Side-chain swaps in a minibinder for a RidA family protein

The target is a RidA family protein from Alphaproteobacteria.

Target sequence: MMSWKFALIGAALLCATALPAAAQRVVPPGQTIFFFSGTTADPLNPAIPAGSPGRMGDTVQQTDSALNKLQGMLAAKGLGFGDVVKATVFLVADPAKGGQMDFAGLNGEWAKRFGTTDQPNRPSRSAFQITQLPLPGALVEVELIAAKQMP

Starting binder sequence: SEERERVILEKLAALADRLRRRGLEVRVVPDPDPQPDPELDAPPDQGVTLEAVAAAIEAFGRREAPAIAEFLARGAAKVITEFGRYSVEVTLP

In silico complex, binder last:
Amino acid sequence: MMSWKFALIGAALLCATALPAAAQRVVPPGQTIFFFSGTTADPLNPAIPAGSPGRMGDTVQQTDSALNKLQGMLAAKGLGFGDVVKATVFLVADPAKGGQMDFAGLNGEWAKRFGTTDQPNRPSRSAFQITQLPLPGALVEVELIAAKQMP
Amino acid sequence: SEERERVILEKLAALADRLRRRGLEVRVVPDPDPQPDPELDAPPDQGVTLEAVAAAIEAFGRREAPAIAEFLARGAAKVITEFGRYSVEVTLP
């Protein structure tokens, strides 16, 4: 839902870096800029109580869910992943990975949507490890900024 | 829930006022094609609390209002911020 309501200040880790300025996409004048609030996964197993193991799934499963939800939110505005100019990702340590954040799991799902043959555009991306998200069991929160010339 | 929606709208109105105090035109409008929102639909004791939702919108306003203004100053025609069932549309006067 709201992008910044789910981000907690946590310890910084080396695995997340801001993209170089040269990799940032230029936004031409006259475009409409869309801020999509931070999005977390739907529960993988909704019958499991909130906060209990297995409810939300691992980082791969949660990234897949969050990106599918964002795809729908973009499409509702006539947008696709190719219109995304900036992404911010908050990651929490994944119990399924020995209590370390699963950056490779994030990147695997990311690469299915950005920089593909069918959708070659890549947004500038900042990814951060944080201590916890407000939604119990959430391991991933994704915020997108998109730009498109609207009639 | 009705209470969660009312709190969200109250905080979006406050966000709109913050942006208007920066000299911007702001509309808070229903999203014509809303997506399901687990935070709005989740019970407070099994999901994100109402206080966390309110704080997140307020923190967004403090953090992103300068960026929104900068996009418009640099020639964006409009900035639209999505909040589940609502959009906040921002333009220059």

Every structure and effect described here is a computed prediction, and none has been confirmed by experiment.

Step 1. There is reason to expect that T81E makes binding to the target much weaker. Thr81, in the binder's second strand, rests against the target's Phe35, and with glutamate there the binder has no reliable modelled placement. A carboxylate is costly to strip of water, and an aromatic face probably offers little in return. The starting design remains the current lead.

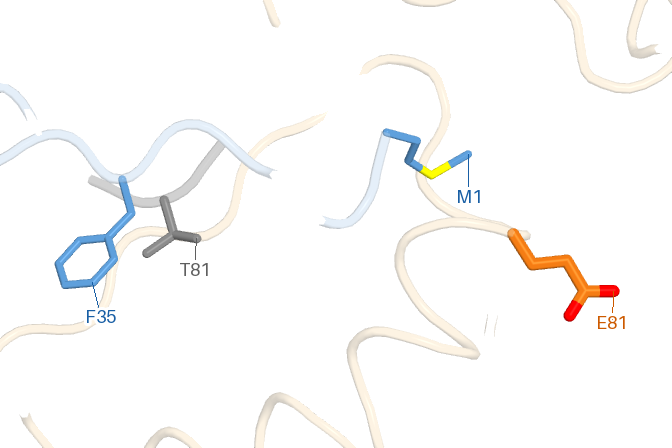
T81E, with the variant overlaid on the earlier pose, showing the old side chain in gray, the new one in orange and target residues Met1 and Phe35 in blue. Dashes in these pictures mark polar contacts in a single prediction; the text follows the consensus of the predictions, so the two can differ.

Step 2. The binder is changed by R63E, and what follows is a predicted impairment of binding. Arg63, in the binder's second helix, has no persistent target contact, yet the variant cannot be placed with confidence. Direct contacts do not explain this, although the neighboring Glu64 already lies near the target's Glu143, so more negative charge may be unwelcome. Arg63 stays.

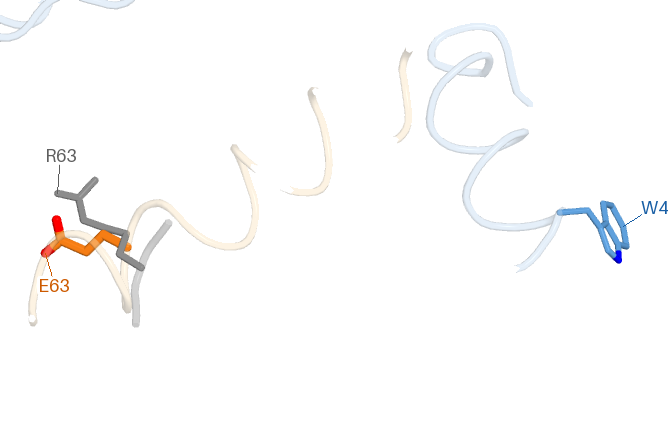
R63E, shown with the target's Trp4.

Step 3. One would expect the I80E variant to bind much more tightly than the current lead. In the binder's second strand, Ile80 lies against the target's Thr32 and Phe34 and forms backbone hydrogen bonds with Ile33 and Phe35. Glutamate keeps those bonds and the Phe34 contact, gives up Thr32 and adds a salt bridge to the target's Lys77. Strand side chains alternate in direction, so position 80 plausibly reaches a charge partner that position 81 cannot.

The pose also shifts. The binder's Thr81 gains a hydrogen bond to the backbone of target Phe35 as Glu82 loses one, while its Asp31 and Gln35 part from the target's Lys77 and Met73, respectively. The new salt bridge may therefore be only part of the reason. I80E is carried forward.

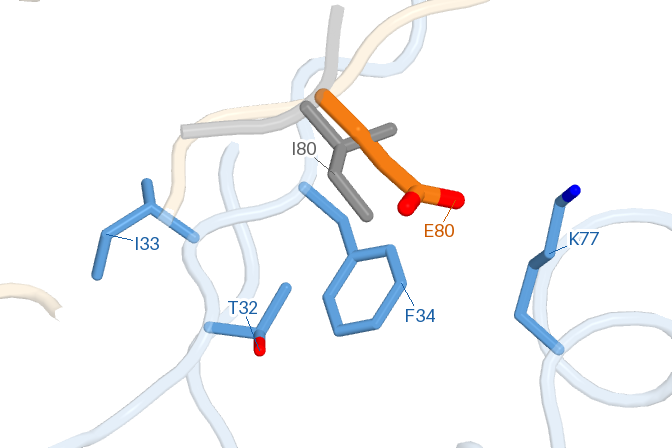
I80E, shown with the target's Thr32, Ile33, Phe34 and Lys77.

Step 4. Evaluated next, P36T/T81L is predicted to bind more strongly than the current lead. Binder loop position 36 makes no lasting target contact as either proline or threonine. Leu81 loses the threonine's hydrogen bond but still meets the target's Phe35, for which its larger nonpolar surface seems well suited. Nearby, the binder's Glu80 picks up target Thr32, and its Glu82 touches Phe35 and regains the backbone bond to it. Leucine is the likelier contributor, but the swaps are not tested apart. Both are kept.

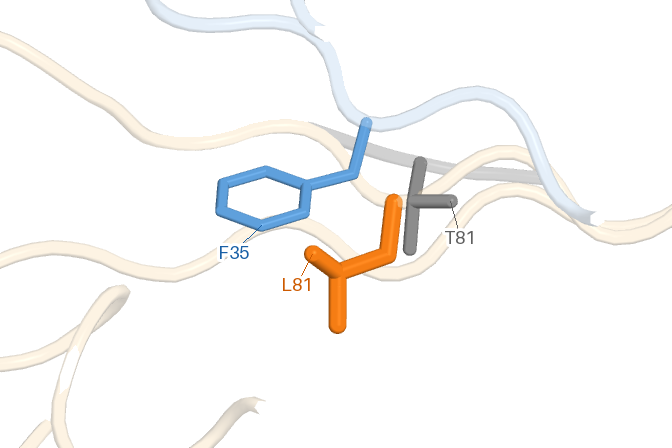
T81L, shown with the target's Phe35.

Step 5. With K78R, the modelled association with the target seems to hold. In the binder's second strand, Lys78 leans on the target's Thr32 and bonds through its backbone to Ile33. Arginine preserves the backbone bond and forms a hydrogen bond to Thr32, while the salt bridge from binder Asp31 to target Lys77 returns. These polar gains bring no evident advantage, perhaps because water competes for the same groups. The current lead retains lysine.

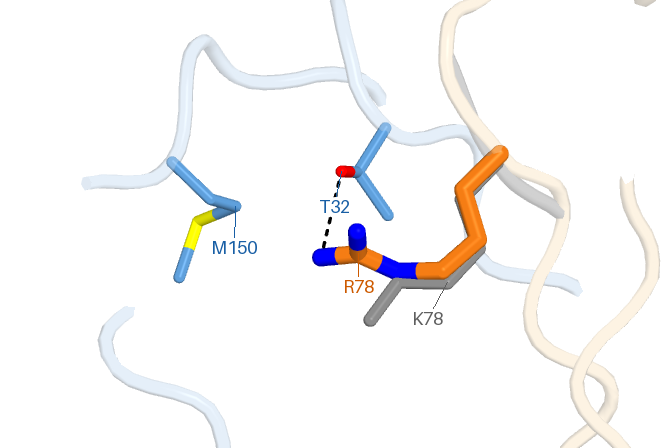
K78R, shown with the target's Thr32 and Met150.

Step 6. Here is the prediction for I68F: binding is down. Ile68, in the binder's second helix, touches the target's Phe35. Phenylalanine does too, but the pose moves and the binder's Glu82 loses its side contact with that ring. The space around Phe35, shared by several binder side chains, may be too tight for another aromatic group. The swap is dropped.

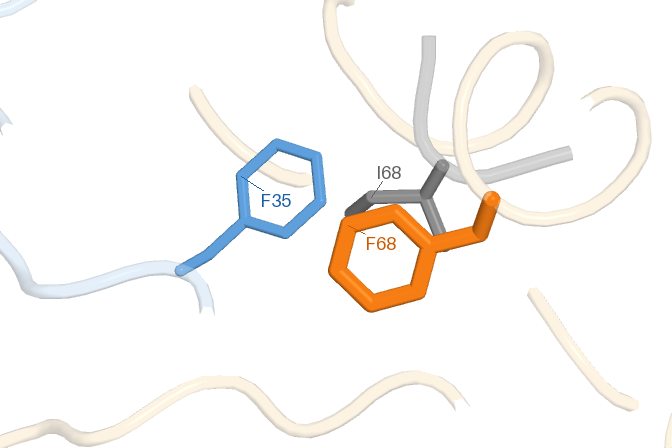
I68F, shown with the target's Phe35.

Step 7. There is reason to expect that E64Y makes binding neither stronger nor weaker. Glu64, in the same binder helix, lies against the target's Phe35 with its charge close to the like charge of Glu143. Tyrosine maintains the Phe35 contact and replaces the apparent repulsion with a hydrogen bond to Glu143. The chemistry looks better matched, and the contacts do not reveal why no gain follows. Glu64 remains.

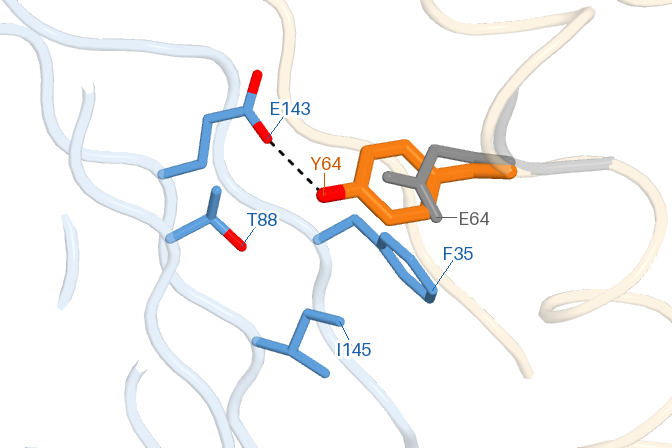
E64Y, shown with the target's Phe35, Thr88, Glu143 and Ile145.

Step 8. The binder is changed by Q46K/K78H, and a large impairment of binding is predicted. Gln46, in a binder loop, forms a hydrogen bond with the target's Arg55, whereas lysine finds no stable partner. His78 keeps the lysine's contacts with target Thr32 and Ile33, and binder Asp31 again pairs with target Lys77. Placing a positive charge near Arg55 could account for the loss, but the histidine may share the responsibility. Neither swap is kept.

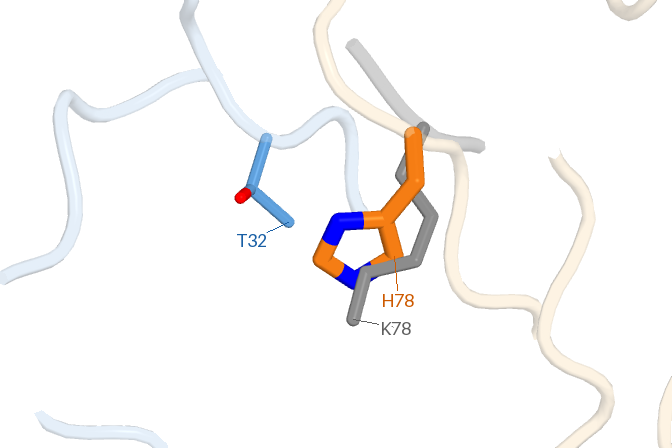
K78H, shown with the target's Thr32.

Step 9. One would expect the R74L/A77H variant to bind more weakly than the current lead. Arg74, in the binder's second helix, only grazes the target's Leu19, Pro20 and Ala23, and leucine merely brushes Arg25. In the following binder loop, histidine, like Ala77, sits against the target's Gly30 and bonds through its backbone to Gln31. Such modest changes leave the decline unexplained, and both swaps are set aside.

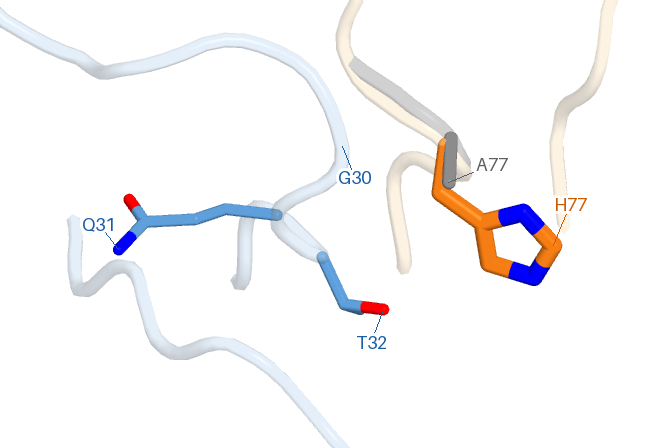
A77H, shown with the target's Gly30, Gln31 and Thr32.

Step 10. On evaluation, E82Y/F83Q is predicted to bind more weakly than the current lead. Glu82, in the binder's second strand, touches the target's Phe35 and Phe36 and forms a salt bridge with Lys77. Tyrosine loses the bridge and lies against Phe34, Phe36 and Lys77, with the backbone bonds to Phe35 and Ser37 intact. Next door, the binder's Phe83 rests on target Ser37, which glutamine scarcely reaches. The lost charge pair, the tyrosine's bulk or the missing ring at 83 could each matter. The current lead is unchanged.

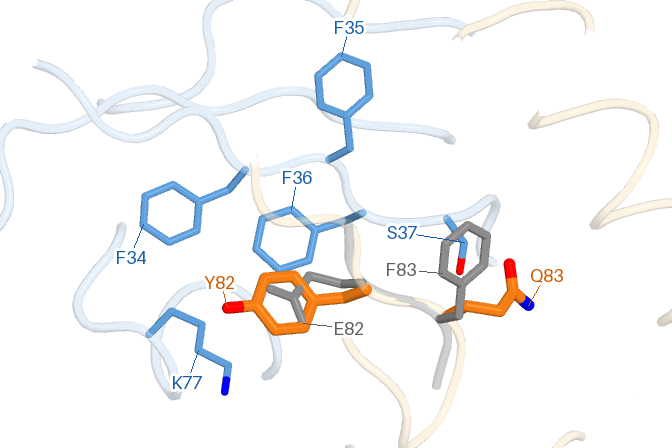
E82Y/F83Q, shown with the target's Phe34, Phe35, Phe36, Ser37 and Lys77.

Step 11. With E82L, the modelled association seems to improve. The binder's Leu82 also forfeits the salt bridge and keeps the backbone bonds, settling against the target's Phe34, Phe36 and Lys77. That lysine now pairs with the binder's Asp31. Two phenylalanines and a lysine's hydrocarbon stem plausibly suit leucine better than a carboxylate. Since tyrosine reaches the same residues, the loss in step 10 more likely reflects its size or polarity, or F83Q, than the broken bridge. E82L joins the current lead.

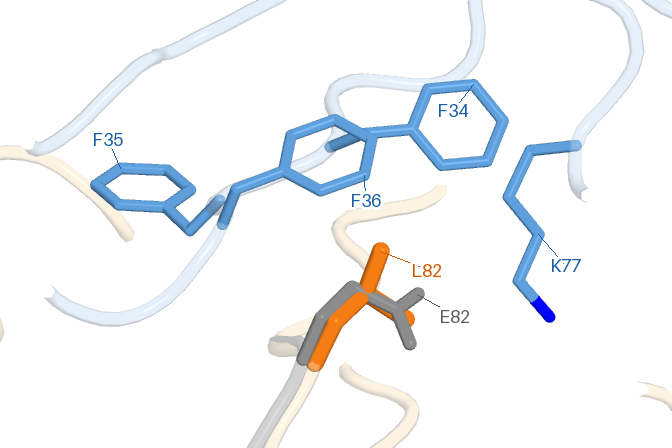
E82L, shown with the target's Phe34, Phe35, Phe36 and Lys77.

Step 12. Here is the prediction for V48P: binding is flat. Val48, in a binder loop, touches the target's Leu135, and proline extends the contact to Pro134. Either compact nonpolar side chain appears adequate for this target loop. Valine is retained.

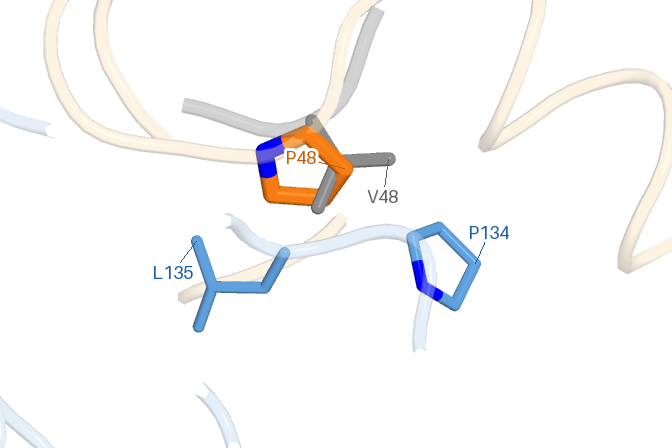
V48P, shown with the target's Pro134 and Leu135.

Step 13. There is reason to expect that I68L/L82I makes binding much weaker. The binder's Leu68 still meets the target's Phe35, while Ile82 keeps its backbone bonds but trades contact with Phe34 for Phe35. The pose shifts, and the target's Lys77 exchanges binder Asp31 for Glu80 and Ser87. The binder's Gln35 and Phe71 also lose the target's Met73 and Ile145, respectively. Both swaps only move a branch point, which suggests that shape matters at one or both sites. Neither is carried forward.

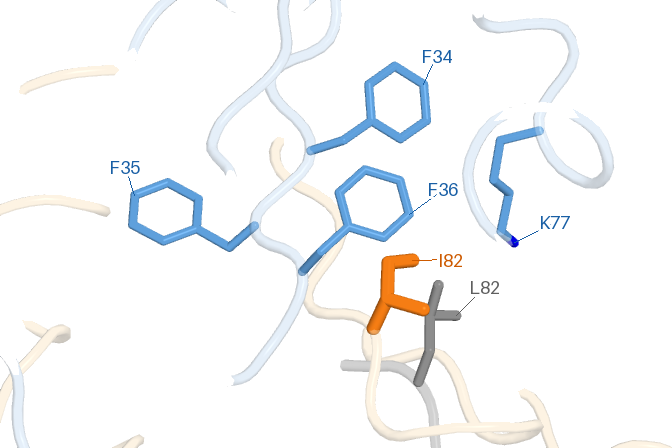
L82I, shown with the target's Phe34, Phe35, Phe36 and Lys77.

Step 14. The binder is changed by Q35M, with no net effect predicted for binding. Gln35, in a binder loop, lies against Met73 in a target helix, and methionine reaches Ala76 as well. The added nonpolar contact may be too peripheral to count. Glutamine stays.

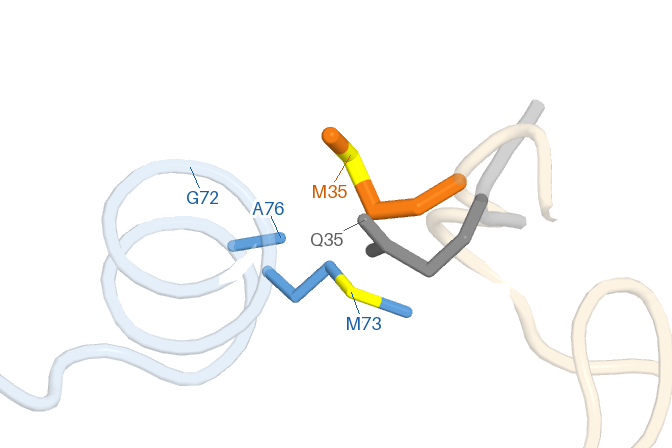
Q35M, shown with the target's Gly72, Met73 and Ala76.

Step 15. One would expect the F71Y variant to bind about as tightly as the current lead. Phe71, in the binder's second helix, nestles against the target's Ile33, Phe35 and Ile145, and tyrosine does the same. The shared ring presumably does the work, with the hydroxyl merely tolerated. Phe71 is retained.

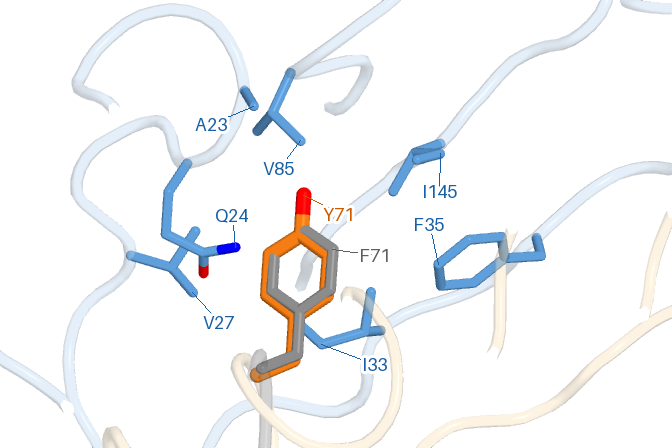
F71Y, shown with the target's Ala23, Gln24, Val27, Ile33, Phe35, Val85 and Ile145.

The best design overall is that of step 11, which carries P36T/I80E/T81L/E82L and is predicted to bind much more strongly than the starting binder.

Final binder sequence: SEERERVILEKLAALADRLRRRGLEVRVVPDPDPQTDPELDAPPDQGVTLEAVAAAIEAFGRREAPAIAEFLARGAAKVELLFGRYSVEVTLP

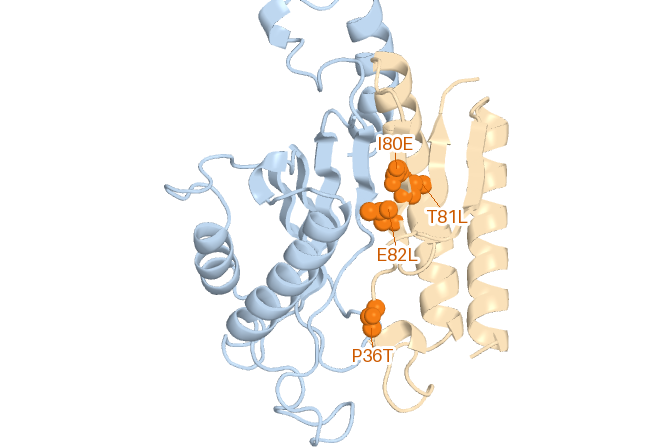
The whole final complex, with the target in pale blue, the binder in pale orange and side chains that differ from the start as orange spheres.

The predictions favor a binder whose residues 75 to 82 run alongside the target's Gly30 to Ser37, joined by backbone hydrogen bonds. On one face, the target's Phe35 wants nonpolar company, supplied by the binder's Val79 and Leu81 together with Phe60, Ile68 and an aromatic ring at 71. On the other, the predictions favor leucine at binder position 82, against target Phe34 and Phe36, and glutamate at 80. The final model pairs the target's Lys77 with binder Asp31, so Glu80's value may not rest on a fixed salt bridge. It also pairs binder Arg63 with target Glu143, which supports keeping a positive charge there.

The predictions disfavor glutamate at binder positions 63 and 81 and phenylalanine at 68. They also argue against Q46K/K78H, R74L/A77H, E82Y/F83Q and I68L/L82I, though only as pairs. Extra contacts from binder positions 35, 48, 64 and 78 bring no predicted gain, so matching charge and shape along the paired strand appears to matter more than simply touching more of the target.